The target is a bacterial DUF1810 domain-containing protein.

Target sequence: MTDLHDLQRFVLAQDPVYTQVCAELAAGAKTSHWMWFVFPQFKALGRSATAQHYGIASRVEAQAYWQHPVLGPRLKECSELVVAVEGRTALQIFRSPDDLKFRSCMTLFAQVAPQEPVFNRALAKYFDGEGDARTLDLLE

Starting nanobody binder, numbered sequentially along the chain: QLQLVESGGGLVQAGGSMRLSCAASGSLSNYIVGWHRQAPGKQRELVAAIYYDGAGYDDSVKGRFTISRDNTKNTVYLQMNSLKVEDTAVYYCARIELKLFPKKYWGQGTQVTVSS

In silico complex, binder last:
Amino acid sequence: MTDLHDLQRFVLAQDPVYTQVCAELAAGAKTSHWMWFVFPQFKALGRSATAQHYGIASRVEAQAYWQHPVLGPRLKECSELVVAVEGRTALQIFRSPDDLKFRSCMTLFAQVAPQEPVFNRALAKYFDGEGDARTLDLLE
Amino acid sequence: QLQLVESGGGLVQAGGSMRLSCAASGSLSNYIVGWHRQAPGKQRELVAAIYYDGAGYDDSVKGRFTISRDNTKNTVYLQMNSLKVEDTAVYYCARIELKLFPKKYWGQGTQVTVSS
């Protein structure tokens, strides 16, 4: 299979740390540095070299990410873990500004994967059902 | 029906150590397992979680508590070092099922009392 979007960059970044990511999310406290490649957002929203490297360039790339046999299921699982956290806000789980990156990610994938309810559930639970306007503008 | 049994609690002096066990009647190997605690008059709070070789901790216990598992015994452990009086609580383990509405299966708890 040809990887036209270089989605392999996400798999390579996630593989060594994925179980640690899941354990941190289950504990309701992100404490290590993985936000960029576990909850990706549009490239246009980030400025650092790392944010650009792991930025999603287009709706087509986001769709390919969701359809990816490893990345899609992982995104669903991580999002379910965040939804399962009790008694904490997104700010308490992720800190600033990673809470807003989570909102941007949930907004993006709610649009490209409308049949999957977890993304809208995360928005409802943590952001009053309001998506990230910048992400929605980029999707048109 | 999954049953979880916590053990290993008791009385310990501040600065001491204690190891809690959570034995399961079924498999824990593919599940997230968490330790929670509830102090008198307070809400139950998560303190640690484990998934395969990954571990996460609440800030209040990080560096002092270590969660681990032995899949051959269907058992998860919580090693508690440098104990403080504020660690006094009933400690519960839970297995987390990841579904549309995640469920937790709870044990009965084990009392940990830290004296000054």

All structures and binding outcomes here are computed predictions, not laboratory measurements.

Problem 1. With the starting binder as the template, what follows from changing its Ala49 to Tyr in CDR2 and Phe101 to Asp in CDR3?

Solution. Predicted affinity falls sharply, and the model cannot place the variant reliably. In the template, Ala49 rests against target Ala26 and Ala27, and Phe101 against target Arg121. Tyrosine may be too large for the alanine patch, though the aspartate could also contribute.

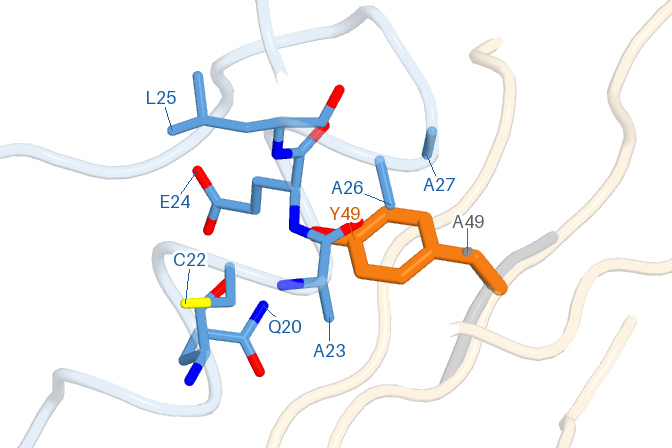
Ala49 to Tyr overlaid on the template's pose near target Ala26 and Ala27, with the old side chain gray, the new one orange and target residues blue. The close-ups each come from a single predicted structure, whose polar contacts are dashed; a bond that most other predictions lack is treated as absent in the text.

Problem 2. How does the binder fare with Gly54 to Ala in CDR2 and Phe101 to Gly?

Solution. It is a better predicted binder and becomes the template. Gly54 only grazes the target, whereas Ala54 settles against target Thr19 and Gln20. Gly101 gives up target Arg121 and just brushes target Glu80. Binder Leu100 also loses target Pro117 and Arg121, and binder Asp53 loses its hydrogen bond to target Thr19. The added methyl may outweigh these losses, but neither change is tested alone.

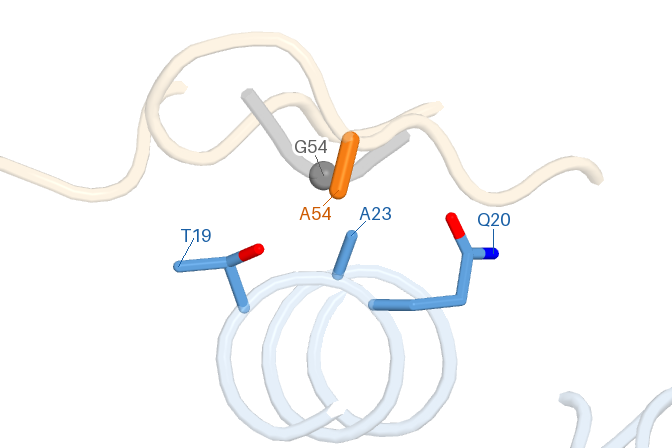
Gly54 to Ala beside target Thr19, Gln20 and Ala23.

Problem 3. What is the effect of Tyr51 to Gln in the binder's CDR2 with Pro102 to Arg in CDR3?

Solution. The pair is predicted to be strongly deleterious, leaving no dependable complex. Tyr51 lies against target Thr19 and Cys22, and Pro102 against target Ala84. Flexible polar side chains probably replace these rings poorly.

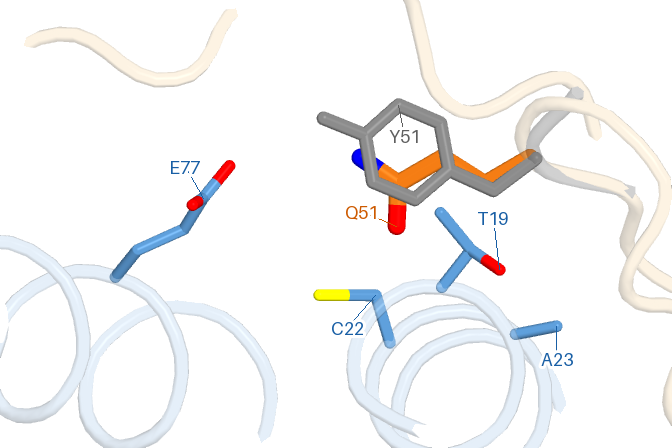
Tyr51 to Gln overlaid on the template's pose near target Thr19, Cys22 and Glu77.

Problem 4. This step returns binder Ala54 to Gly and changes Gly56 to Ala, also in CDR2. What happens?

Solution. By the model, the variant is far less likely to bind, and its placement is uncertain. It removes the methyl that meets target Thr19 and Gln20 and adds one where Gly56 skims target Ala23, Glu24 and Ala27. Since the starting design docks with Gly54, crowding at position 56 is a plausible cause.

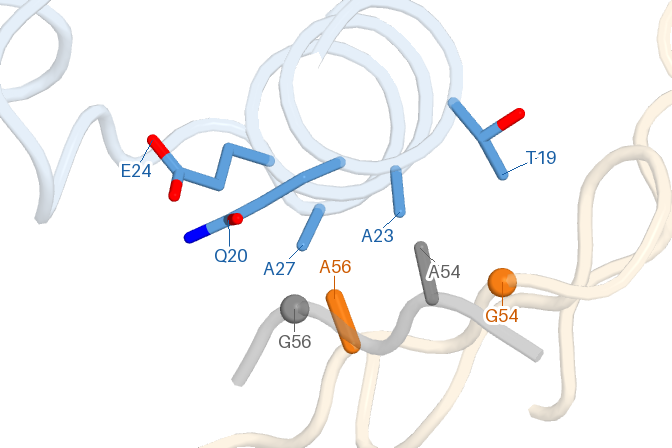
Gly56 to Ala and Ala54 to Gly, with target Thr19, Gln20, Ala23, Glu24 and Ala27.

Problem 5. Does the binder gain or lose from Ile32 to Leu in CDR1 with Ala49 to Met?

Solution. It is a much poorer predicted binder, with no trustworthy docking. Ile32 contacts target Ala26 and Leu81, and Ala49 shares that same target alanine. Both replacements are hydrophobic, so the trouble probably lies in size or shape.

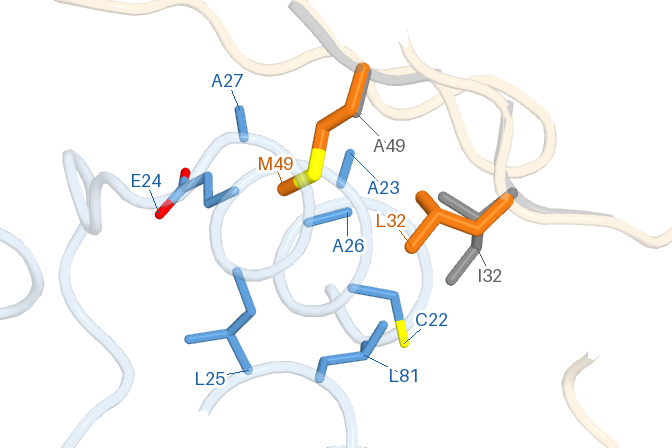
Ala49 to Met and Ile32 to Leu overlaid on the template's pose near target Ala26, Ala27 and Leu81.

Problem 6. What does changing binder Tyr51 to Val do on its own?

Solution. Predicted affinity falls, so the template keeps tyrosine. Valine retains target Cys22 and picks up target Ala23, but loses target Thr19. Elsewhere, binder Leu46 gains a backbone hydrogen bond to target Arg88, and binder Pro102 meets target Val83. These gains do not compensate, suggesting that the ring's reach along the target helix matters.

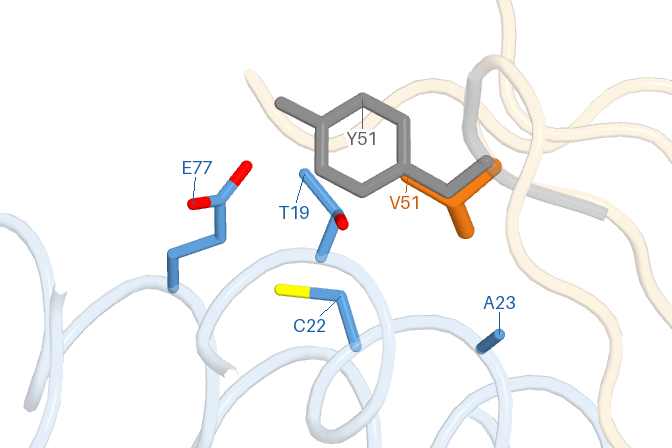
Tyr51 to Val among target Thr19, Cys22, Ala23 and Glu77.

Problem 7. What if Tyr51 to Val comes with Ile96 to Trp in the binder's CDR3?

Solution. The variant is far inferior to the template by the score, and no convincing complex emerges. Besides losing the ring at target Thr19 and Cys22, it puts a bulky indole where Ile96 lightly touches target Ala26 and Leu81. Valine alone costs less in step 6, so tryptophan appears to add harm, perhaps by crowding.

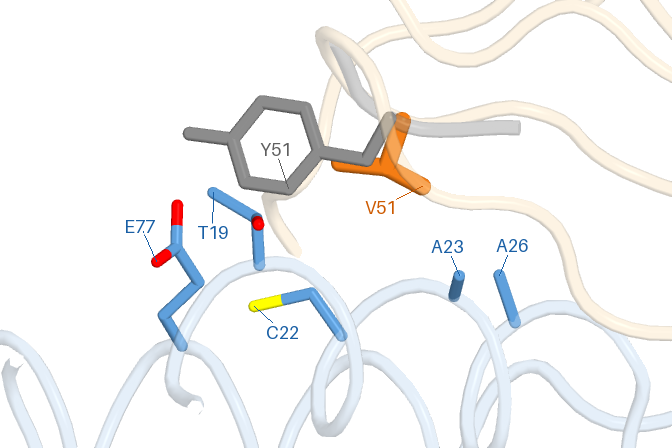
Tyr51 to Val with target Thr19, Cys22, Ala23 and Ala26.

Problem 8. How do Ile32 to Gly and Gly56 to Pro affect the binder?

Solution. Predicted affinity drops steeply, and the binding geometry is unresolved. Glycine removes the side chain that meets target Ala26 and Leu81. Proline adds bulk and restricts the backbone where Gly56 passes target Ala23, Glu24 and Ala27. Either could spoil the fit.

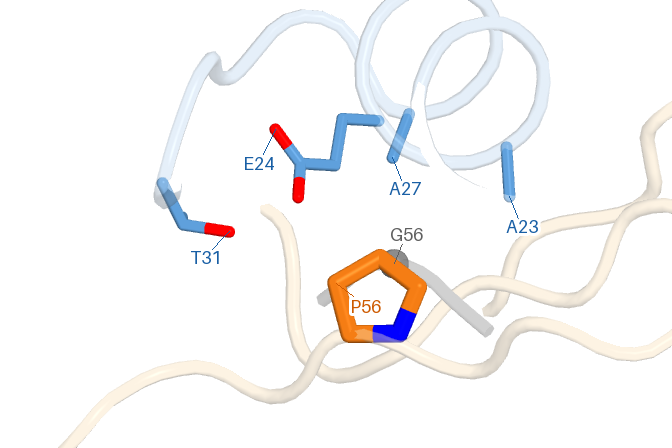
Gly56 to Pro near target Ala23, Glu24, Ala27 and Thr31.

Problem 9. What comes of changing Glu97 to Asp in the binder's CDR3?

Solution. The change is predicted to be beneficial and enters the template. Neither residue makes a lasting contact with the target, so contacts do not explain the gain. Aspartate holds the same charge closer to the backbone, which might influence the loop's shape.

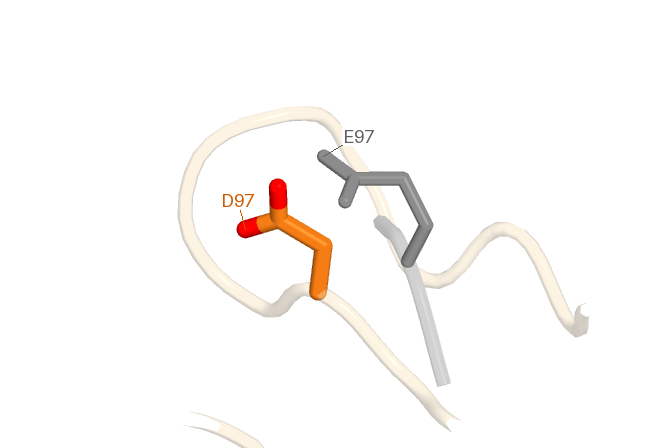
Glu97 to Asp, with no target residue close enough to draw.

Problem 10. Within the binder's CDR2, how do Ala54 to Leu and Tyr57 to Phe fare?

Solution. They give a much poorer predicted binder that the model cannot seat with confidence. Ala54 fits against target Thr19 and Gln20, while Tyr57 only brushes target Ala27 and Ala29. Leucine may overfill a site suited to a methyl, although loss of the tyrosine hydroxyl may matter too.

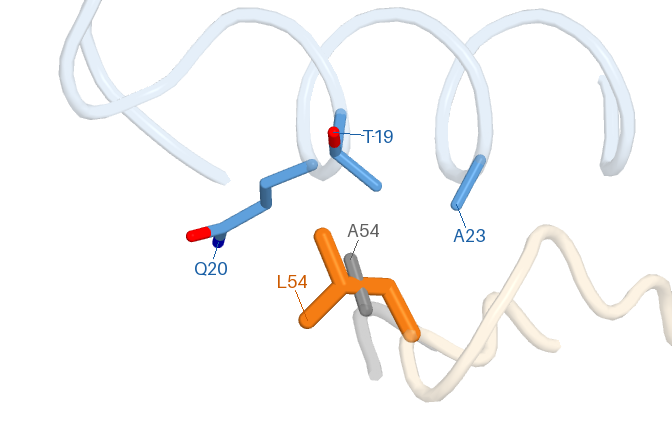
Ala54 to Leu beside target Thr19, Gln20 and Ala23.

Problem 11. What results from changing only binder Ile96 to Asp?

Solution. Binding becomes far less likely by the model, with no reliable arrangement of the two proteins. Ile96 makes only glancing contact with target Leu81, but a carboxylate near that nonpolar side chain may lose water without gaining a partner. With step 7, this suggests that the position suits a medium-sized hydrophobic residue.

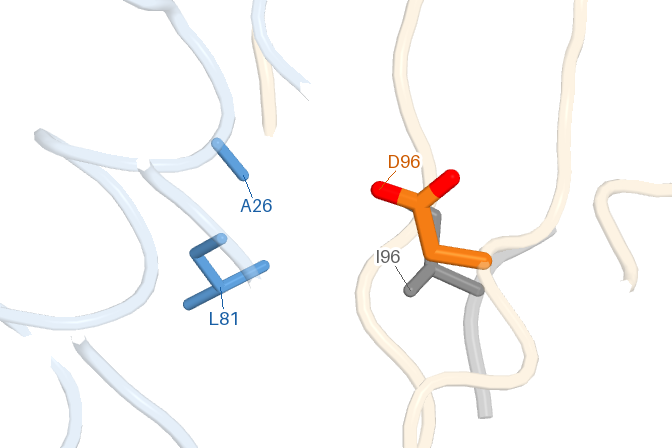
Ile96 to Asp overlaid on the template's pose near target Ala26 and Leu81.

Problem 12. How does a binder with Gly56 to Gln and Pro102 to Trp compare with the template?

Solution. It is greatly inferior by the score, and its position on the target is uncertain. Gly56 lies close to target Ala23, Glu24 and Ala27, and Pro102 in this template leans on target Glu80. Both changes add bulk. Alanine, proline and glutamine at 56 all accompany large losses, which suggests tight space, though each comes with a second change.

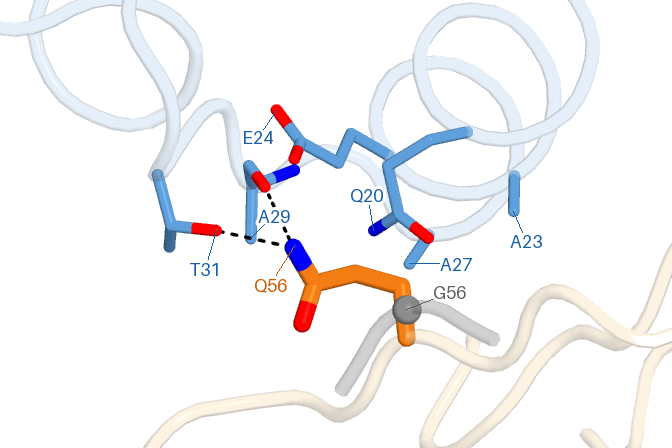
Gly56 to Gln near target Ala23, Glu24 and Ala27.

Problem 13. What do Ala54 to Gln and Ala55 to Gln do in the binder's CDR2?

Solution. Predicted affinity falls a long way. Gln54 still meets target Thr19 and Gln20, but Gln55 loses alanine's backbone hydrogen bond to target Gln20 and merely grazes target Ala23. Binder Leu46 gains contact with target Ala26. The longer side chains may pull the CDR2 backbone out of position.

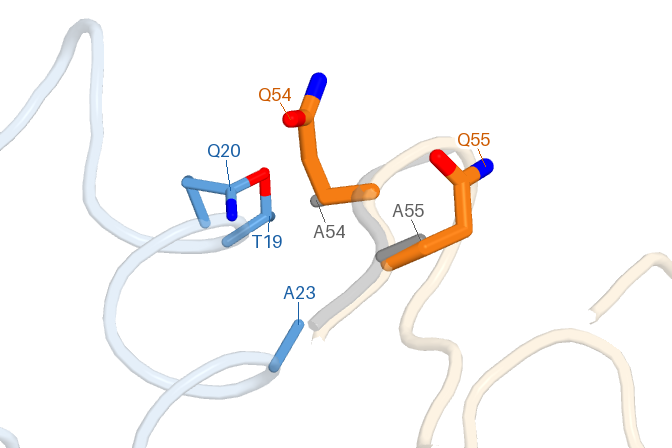
Ala54 to Gln and Ala55 to Gln beside target Thr19, Gln20 and Ala23.

Problem 14. How does the binder respond to Ile32 to Val with Pro102 to Ala?

Solution. Predicted affinity rises, and both changes pass into the template. Ile32 sits against target Ala26 and Leu81, whereas Val32 only brushes the alanine. Ala102 keeps proline's contact with target Glu80 and adds target Leu81. The smaller residues may let CDR3 settle closer to that helix, but their contributions cannot be separated.

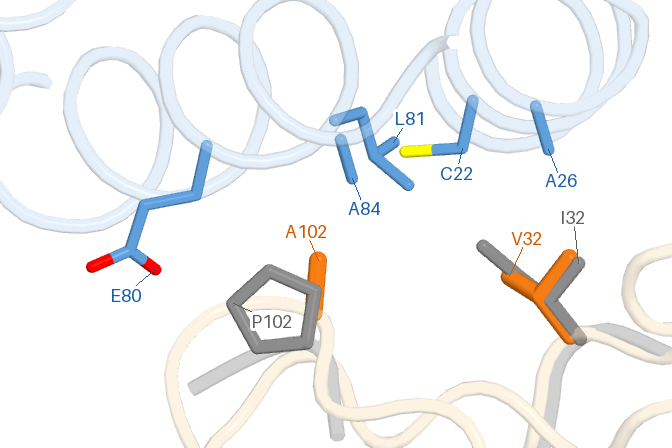
Pro102 to Ala and Ile32 to Val, with target Ala26, Glu80 and Leu81.

Problem 15. What is the outcome of Ala55 to Tyr with Lys104 to Tyr in the binder's CDR3?

Solution. The combination is predicted to be highly deleterious. Tyr55 preserves the backbone hydrogen bond to target Gln20, so that bond alone is not enough. Tyr104 rests on target Ala84 but loses lysine's hydrogen bond to its backbone. That loss, the missing positive charge or bulk at 55 could be responsible.

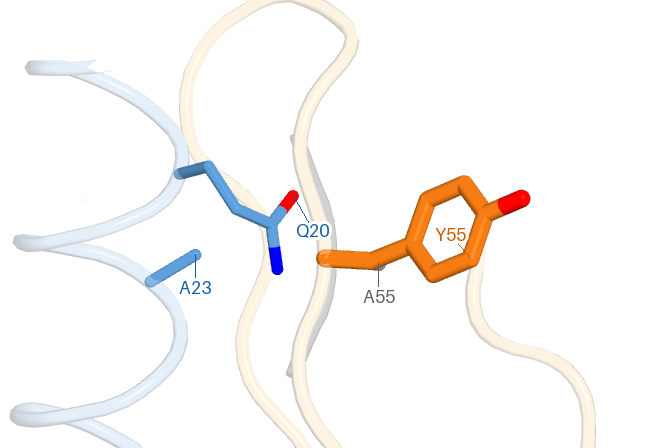
Ala55 to Tyr beside target Gln20 and Ala23.

Problem 16. What happens when binder Ala49 to Met is the only change?

Solution. The result is a far poorer predicted binder without a credible docked position. Alanine's methyl fits against target Ala26 and Ala27, where a longer side chain probably props the surfaces apart. This change could therefore account for the loss in step 5, although the template differs.

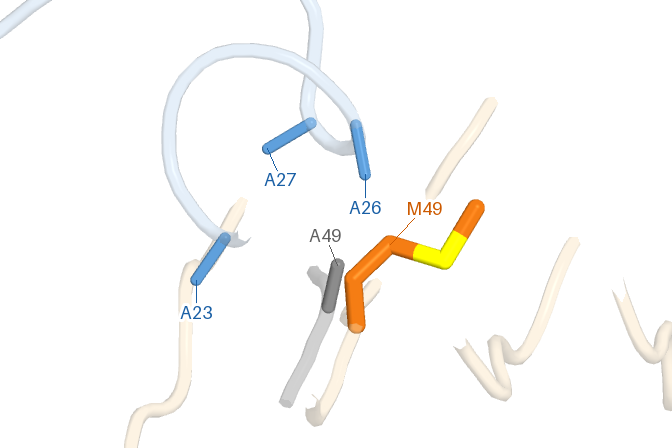
Ala49 to Met facing target Ala23, Ala26 and Ala27.

Problem 17. What follows from Ala49 to Asn with Tyr51 to Phe in the binder?

Solution. By the model, this variant is much less likely to bind, and its placement is unreliable. Asparagine brings a larger, polar group to target Ala26 and Ala27. Phenylalanine keeps the ring that meets target Thr19 and Cys22 in the template but drops the hydroxyl. The other results at 49 point toward asparagine without clearing phenylalanine.

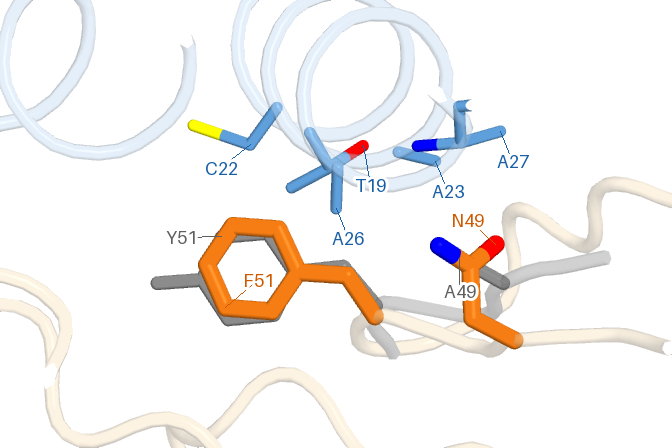
Tyr51 to Phe and Ala49 to Asn, with target Thr19, Cys22, Ala26 and Ala27.

The best design overall is the template from step 14, a far better predicted binder than the start, with a confidently modelled interface. It carries Ile32 to Val, Gly54 to Ala, Glu97 to Asp, Phe101 to Gly and Pro102 to Ala.

Final sequence: QLQLVESGGGLVQAGGSMRLSCAASGSLSNYVVGWHRQAPGKQRELVAAIYYDAAGYDDSVKGRFTISRDNTKNTVYLQMNSLKVEDTAVYYCARIDLKLGAKKYWGQGTQVTVSS

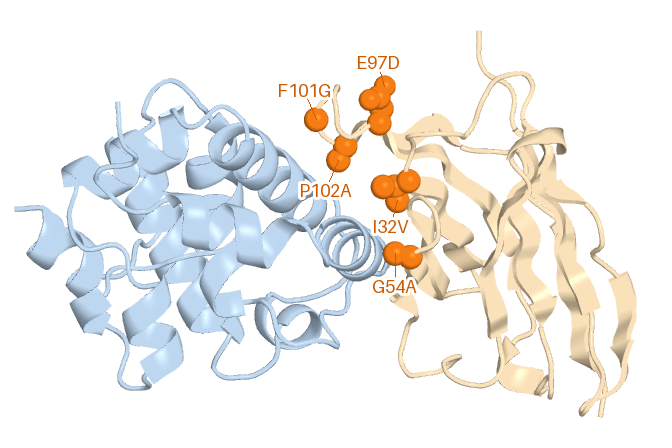
The final complex, with the target pale blue, the binder pale orange and side chains that differ from the start as orange spheres.

The predictions favor a binder whose CDR2 lies close along the target helix from Thr19 to Ala27. That means small residues: Ala49 against target Ala26 and Ala27, Ala54 against target Thr19 and Gln20, Ala55 with its backbone bond to target Gln20, and probably glycine at 56. Tyr51 supplies a ring over target Thr19 and Cys22 and is preferred to valine.

At target Glu77 to Ala84, the favored binder places Leu98 and Ala102 against target Leu81, pairs Lys99 with target Glu77 and bonds Lys104 to the backbone of target Ala84. Binder Asp58 and Asp59 form salt bridges with target Arg88 and Arg95, binder Leu46 meets target Ala27 and Val85, and binder Tyr52 meets target Thr19, though these four, like Leu98 and Lys99, are never varied.

The predictions also favor binder Ile96 and Asp97 and, as parts of paired changes, Val32 and Gly101. They argue most directly against extra bulk at 49 and a negative charge at 96, and more tentatively against large side chains at 54 to 56 and 102.